The target is a putative polyketide cyclase from Streptomyces, or possibly one domain of it: MYQNLIVARMDPAEADSVAKIFAESDASDLPHRIGVSRRTLWRFHDLYFHLVEGEEDITPNLYRARSHPLYEDIHVKLARHIRPYDPAWSEPKDAMASPFYTWENRR

The starting binder is a nanobody of 115 residues: QVQLVESGGALVQPGGSLRLSCAASGFTSGGYVMRWYRQAPGKEREWVAGMSIALGAKSYEDSVKGRFTISRDDARNTVYLQMNSLKPEDTAVYYCNVKTEGDYWGQGTQVTVSS

Structure prediction before any mutation:
């Protein structure tokens, strides 16, 4: 399972609206086009965390999907609620956290 | 273990209506999404509509908006596709799909719209 963690800003009171926007989009073909298997959204104060999981790194398909009407639709809707963490943001990779430690129980 | 069974496909005249069913079993989670796809002969499979089971959110491909309605029977774990104002262009095999950690498809049900 490959993971991408997206970090941004959101008023925590808007979480239900954001969940509804994603639920509508996740009912479409967009998750198939990008290769998403699981999506989890987290809020903490004014921070928004978005974990995307897939069988492969979703980044190439995400970039290809940026020109698709389904992507544009959710992008426009989310822009009312989610703001970049870094004002220098210009593309999806700019919001992706870098992993720097991983541990798994050997059991 | 996940099983999806479509039903309700038939031959109908243009302007007619049909209701398709997708019965799902074998899930351990209630947070899945059911999607309808269709495939006409010689064409790629295309997405038609989908529904989030937990939240009830719905989405439709543009060419079917206003004609097709997706709905759910909570008691039966079944999702329906009501197809109204059918056109010859709607002729296809209709499949339901669930993608979780695996990608599950039903066997398909044939819809034919012809005079």
């Amino acid at each position: 399972m490959y993971q991408n963690l997206i970090v941004a800003r959101m008023d925590p009171a808007e979480a239900d609206s954001v969940a509804k926007i994603f639920a509508e989009s996740d009912a479409s073909d967009l998750p198939h086009r990008i290769g998403v298997s699981r999506r989890t959204l987290w809020r903490f104060h004014d921070l928004y965390f978005h974990l995307v999981e897939g069988e492969e790194d979703i980044t190439p398909n995400l970039y290809r999907a940026r020109s698709h009407p389904l992507y544009e639709d959710i992008h426009v809707k989310l822009a009312r609620h989610i703001r970049p963490y870094d004002p220098a943001w210009s593309e999806p990779k700019d919001a992706m956290a870098s992993p720097f430690y991983t541990w798994e129980n050997r059991r | 273990q996940v099983q999806l069974v479509e039903s309700g496909g038939a031959l109908v005249q243009p302007g007619g209506s049909l209701r398709l069913s997708c019965a799902a079993s074998g899930f351990t989670s209630g947070g899945y999404v059911m999607r309808w796809y269709r495939q006409a002969p010689g064409k790629e499979r295309e997405w038609v509509a989908g529904m989030s089971i937990a939240l009830g959110a719905k989405s439709y491909e543009d060419s079917v908006k206003g004609r097709f309605t997706i709905s759910r029977d909570d008691a039966r774990n079944t999702v329906y596709l009501q197809m109204n104002s059918l056109k010859p262009e709607d002729t296809a095999v209709y499949y339901c799909n669930v993608k979780t950690e695996g990608d599950y498809w039903g066997q398909g049900t044939q819809v034919t719209v012809s005079s």

The site is a mostly helical stretch of the target running from D16 to H32, with L70 nearby. It mixes small alanines with acidic side chains. At the start, the binder's CDR2 lies against target A23, E24, A27 and S28, while V33 of CDR1 packs on A27. Binder R35 hydrogen-bonds to the target backbone, framework residues Y37 and W47 meet D29, and CDR3 reaches H32. Residues are numbered sequentially along each chain, not by an antibody scheme.

All structures and effects on binding here are computed from a predicted interface, and none is measured. Each candidate is built on the best design so far, called the working design, and compared with it.

## Candidate 1: L55Y

Binder L55, in CDR2, packs on target A23. The L55Y variant is predicted to bind more tightly than the starting design, and becomes the working design. Tyrosine keeps the contact with A23. An alanine leaves a helix surface fairly open, and a broad ring may cover it better than leucine does.

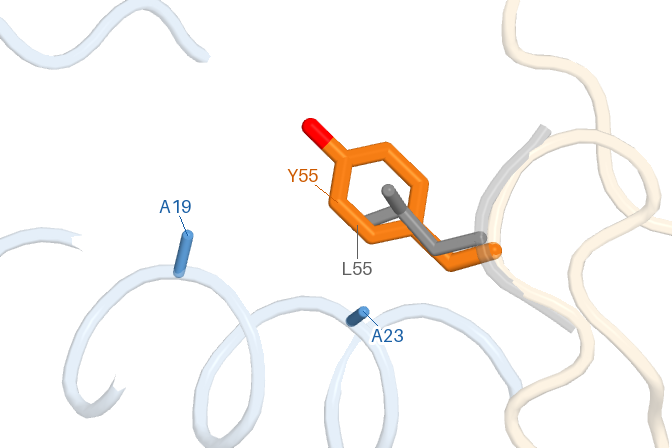
L55Y beside target A19 and A23, with the old side chain in gray, the new one in orange and target residues in blue. Dashes in these pictures mark polar contacts in a single prediction; the text counts only contacts that most of the models share.

## Candidate 2: A57S

A57, also in CDR2, rests on target A23. With A57S, the modelled complex seems more loosely bound, so alanine stays. Serine touches A23 and E24, and binder Y55 gains contact with A19, but more contacts need not mean a better interface. The hydroxyl may lose water without finding a good partner.

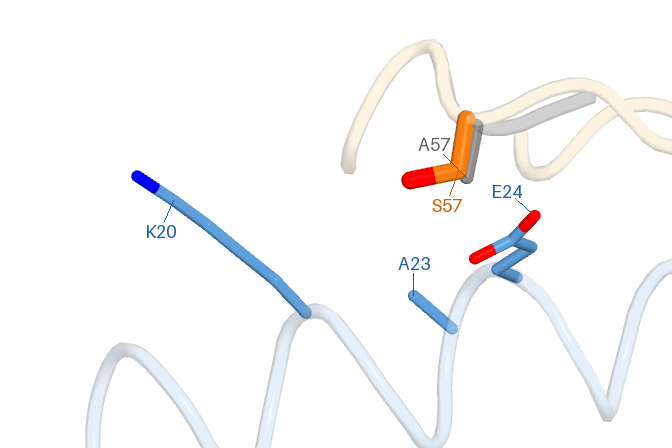
A57S with target K20, A23 and E24.

## Candidate 3: A57E

The same alanine against target A23 now becomes glutamate. When A57E is introduced, the predicted complex is much weaker, and the substitution is dropped. The binder has no reliable placement on the target. A long acidic side chain would plausibly crowd the helix and repel target E24.

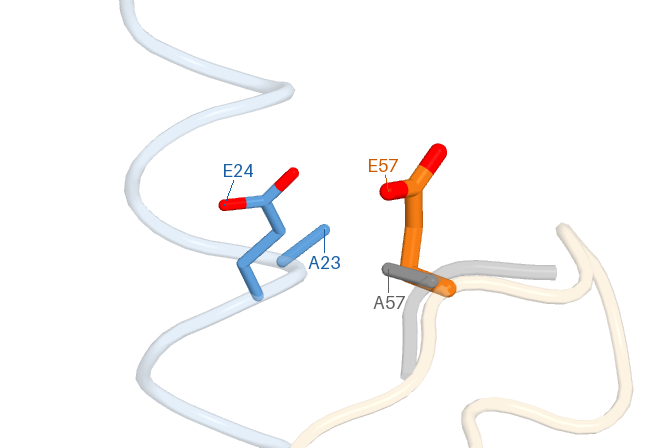
A57E laid onto the earlier design's pose, with target A23 and E24.

## Candidate 4: K58L

K58, in CDR2, only grazes target E24 and A27. The K58L binder is predicted to be on par with the working design, which keeps its lysine. Leucine just brushes E24. Neither side chain seems engaged enough for its charge to matter.

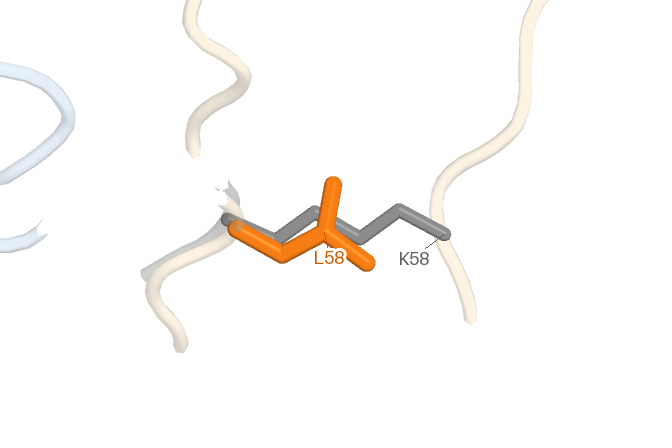
K58L, with no target residue close enough to be drawn.

## Candidate 5: G50N

G50, in CDR2, makes only faint contact with target A27. The G50N variant is predicted to bind far less tightly than the working design and is set aside. Its position on the target is uncertain. Glycine may be leaving room that the target needs in order to approach.

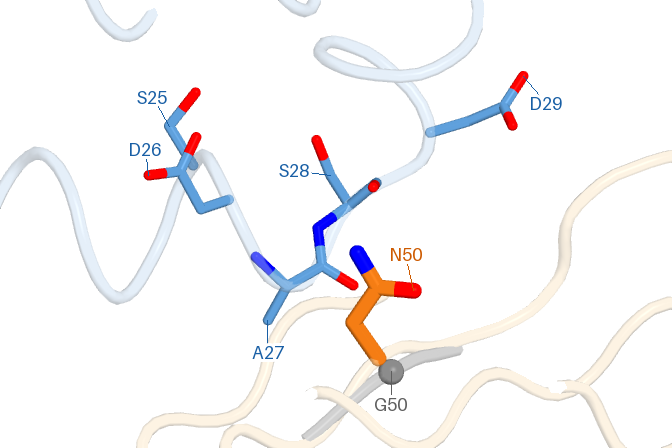
G50N laid onto the earlier design's pose, with target S25, D26, A27, S28 and D29.

## Candidate 6: G50I

G50I puts a branched, nonpolar side chain at the same spot beside target A27. The modelled complex seems much more loosely bound, and glycine is retained. Again no dependable arrangement emerges. Since polar and nonpolar replacements fare alike, size is the likelier problem, although a backbone that needs glycine could also explain it.

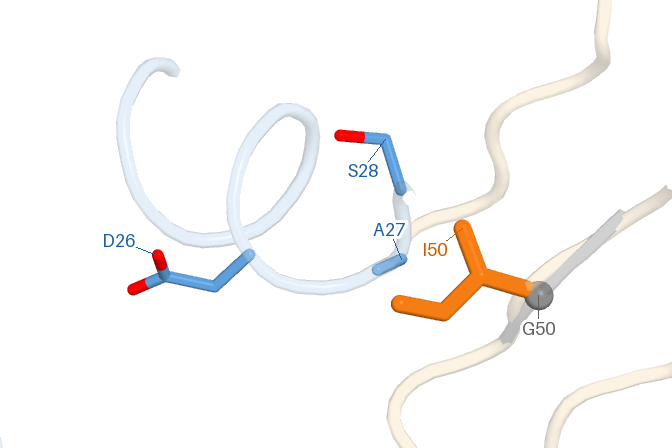
G50I laid onto the earlier design's pose, with target D26, A27 and S28.

## Candidate 7: R35V/G50S/Y55L

R35, in CDR1, hydrogen-bonds to the backbone of target D26 and S28, G50 skims A27, and Y55 packs on A23. When R35V/G50S/Y55L is introduced, the predicted complex is far weaker, and none of the three is kept. The binder cannot be placed with confidence. Valine cannot make arginine's bonds, serine adds bulk at position 50, and leucine undoes the earlier gain. Any of these could contribute.

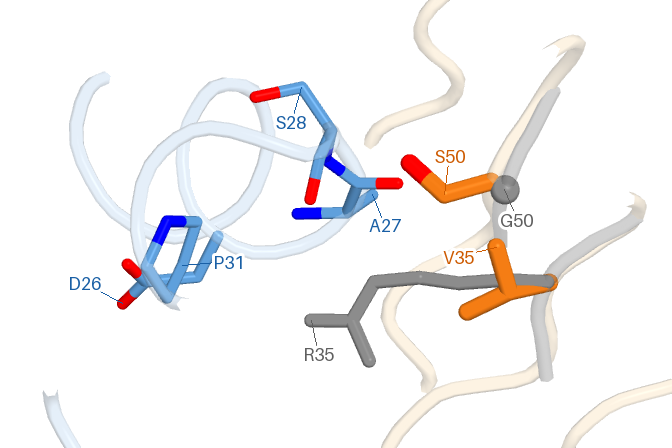
R35V and G50S laid onto the earlier design's pose, with target D26, A27, S28 and P31.

## Candidate 8: K99D

K99, in CDR3, lies at the edge of target H32. The K99D binder is predicted to be tighter and becomes the working design. Aspartate itself hardly touches H32, but binder R35, Y37 and D103 all gain hydrogen bonds to it. The benefit thus appears indirect: replacing a long, positive side chain near the histidine may let other partners settle around it.

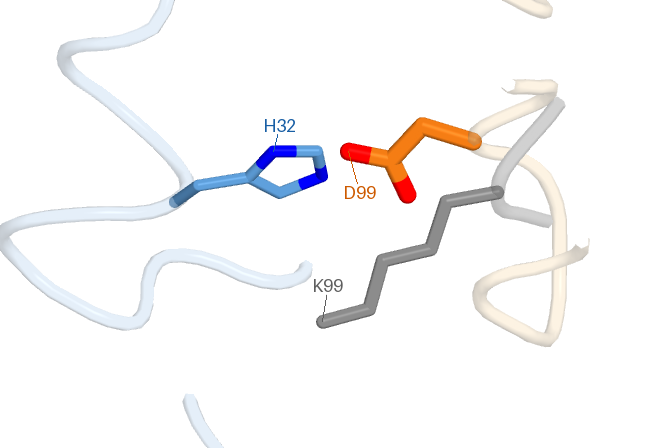
K99D with target H32.

## Candidate 9: V33I/A57S

Binder V33 packs on target A27, and A57 now contacts both A23 and E24. The V33I/A57S variant is predicted to bind less tightly than the working design, and both substitutions are discarded. Isoleucine extends to D26 as well as A27, while serine keeps alanine's partners. A57S was unfavorable alone and may account for the loss, which leaves the effect of V33I unresolved.

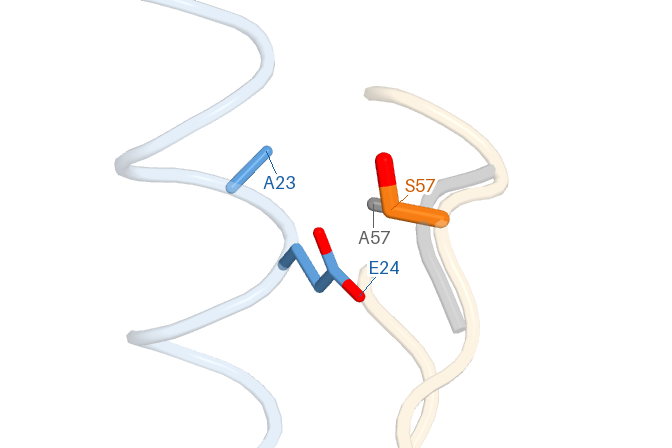
A57S with target A23 and E24.

## Candidate 10: S59M

S59, in CDR2, sits against target E24 and A27. With S59M, the modelled complex seems just as tightly bound, so serine remains. Methionine brushes E24, S25, S28, L70 and D73, and binder W105 picks up a contact with H32. Trading close packing for scattered light contacts apparently brings no net gain.

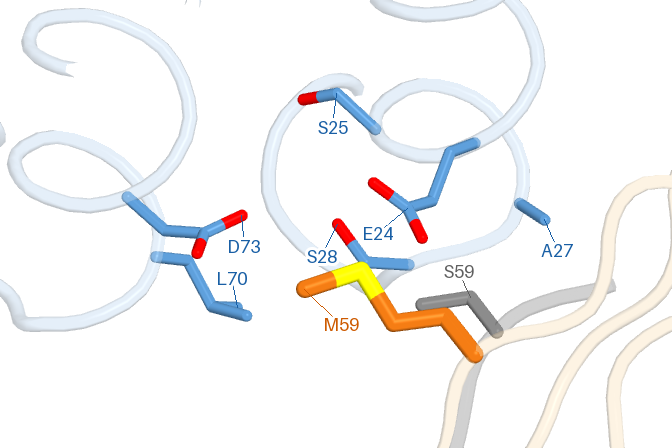
S59M with target E24, S25, A27, S28, L70 and D73.

## Candidate 11: T100D

T100, in CDR3, has no lasting contact with the target. When T100D is introduced, predicted binding is essentially no different, and the working design is unchanged. Aspartate finds no steady partner either, which probably explains why the extra charge is tolerated.

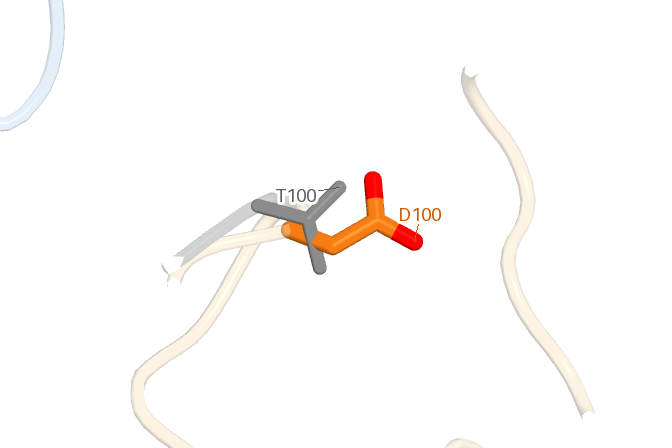
T100D, with no target residue near enough to be drawn.

## Candidate 12: R35S

Binder R35 now hydrogen-bonds to the backbone of target D26 and S28, and both bonds to and packs on H32. The R35S binder is predicted to be far looser, so arginine stays. No well-defined complex is found. Serine is polar, but presumably too short to span these partners as arginine does with its several hydrogen-bond donors.

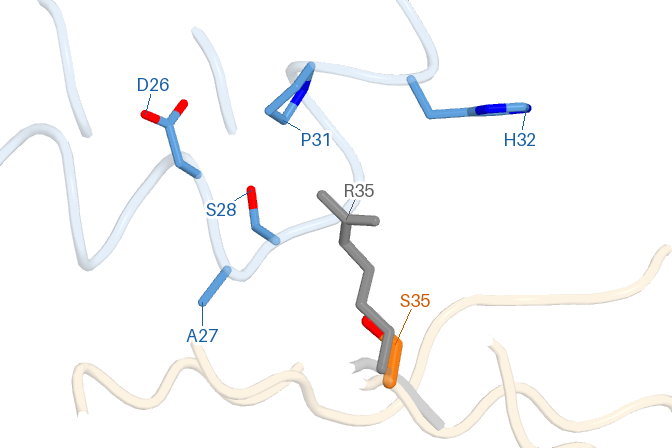
R35S with target D26, A27, S28, P31 and H32.

## Candidate 13: S52N/T100D/D103S

S52, in CDR2, lightly touches target A23 and A27. In CDR3, T100 has no steady partner and D103 hydrogen-bonds to H32. The S52N/T100D/D103S variant is predicted to bind more tightly than the working design, and all three substitutions are carried forward.

N52 packs on A23, and D100 remains out of steady contact. S103 loses the bond to H32, but binder D99 now bonds to and packs on that histidine. Closer packing in CDR2 or the exchange of histidine partners could explain the gain. T100D alone was neutral, and the other two are not separated.

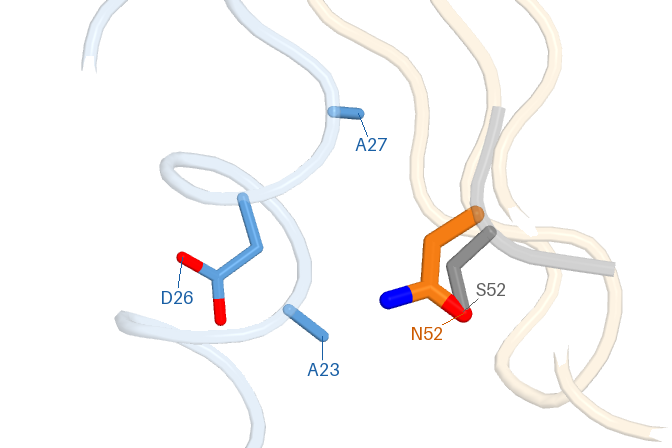
S52N with target A23, D26 and A27.

## Candidate 14: D99Y

Binder D99 hydrogen-bonds to target H32 and lies against it. With D99Y, the modelled complex seems much more loosely bound, and aspartate is kept. Tyrosine loses H32 and only grazes target S37, while binder S59 gains contact with S28. Together with the lysine comparison, this suggests that a short hydrogen-bond acceptor suits the position better than a large side chain.

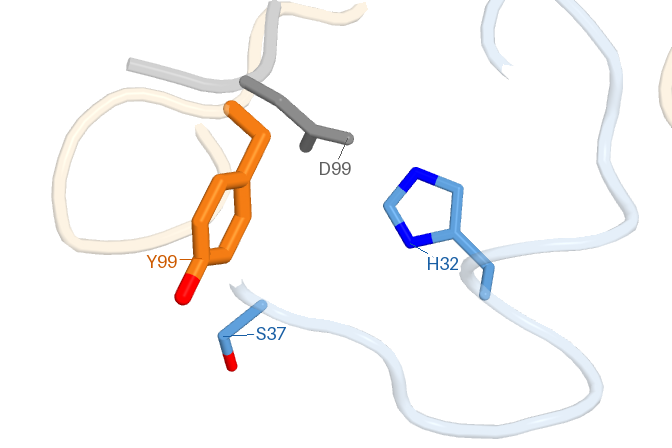
D99Y with target H32 and S37.

## Candidate 15: R35I

R35 links the backbone of target D26 and S28 to the side chain of H32. When R35I is introduced, the predicted complex is far weaker, and the substitution is rejected. Isoleucine makes only glancing contact with A27, S28 and H32, though binder Y55 gains A19. Nonpolar bulk appears unable to replace the hydrogen bonds, consistent with the serine and valine variants.

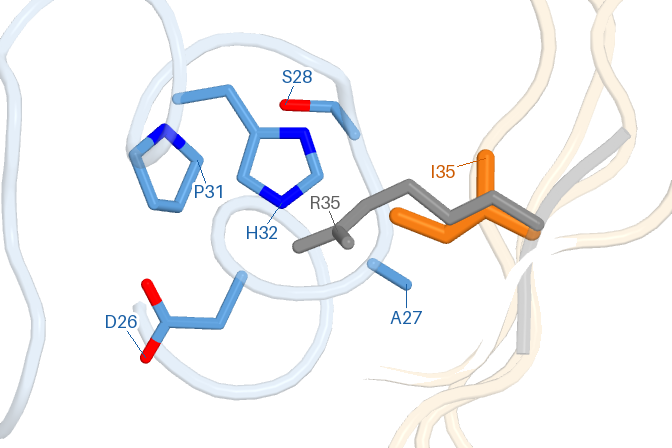
R35I with target D26, A27, S28, P31 and H32.

## Candidate 16: M34A/I53G

Neither M34 in CDR1 nor I53 in CDR2 is in steady contact with the target. The M34A/I53G binder is predicted to be tighter and becomes the working design. The new residues also stay clear of the target, but binder Y55 gains packing on A19 and K20, while V33 loses A27. Smaller side chains may let the loops shift, although the contacts do not show which substitution is responsible.

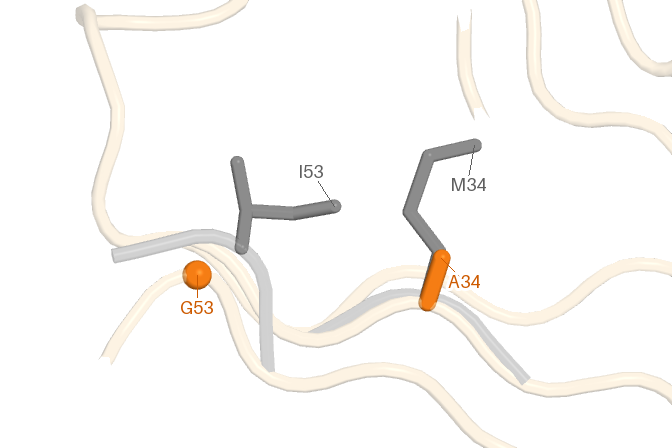
M34A/I53G, with no target residue close enough to be drawn.

## The resulting design

The best design overall carries M34A/S52N/I53G/L55Y/K99D/T100D/D103S: QVQLVESGGALVQPGGSLRLSCAASGFTSGGYVARWYRQAPGKEREWVAGMNGAYGAKSYEDSVKGRFTISRDDARNTVYLQMNSLKPEDTAVYYCNVDDEGSYWGQGTQVTVSS

It is predicted to bind far more tightly than the starting nanobody, and its interface is modelled with confidence.

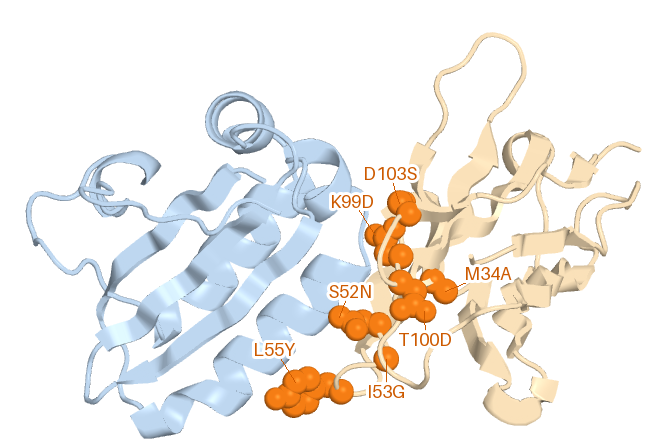
The whole final complex, with the target in pale blue, the binder in pale orange and side chains that differ from the start as orange spheres.

## What this target wants

The predictions favor a polar network around target H32 and the backbone just before it. Arginine at binder position 35 is central, bonding to the backbone of D26, A27 and S28 and to H32. A short, acidic D99 also bonds to H32. Framework Y37 bonds to D29 and H32, and W47 packs on S28 and D29, though neither is varied here.

Along the target helix, the predictions favor tyrosine at binder position 55, which covers A19, K20 and A23 and hydrogen-bonds to D16. Beside it, a small, nonpolar A57 fits against A23 and E24. N52 packs on A23 and bonds to its backbone, but its individual benefit is not established.

Binder positions 58, 59 and 100 tolerate the substitutions tried. The predictions argue against replacing R35, adding a side chain at G50, placing serine or glutamate at 57, or putting a large residue at 99.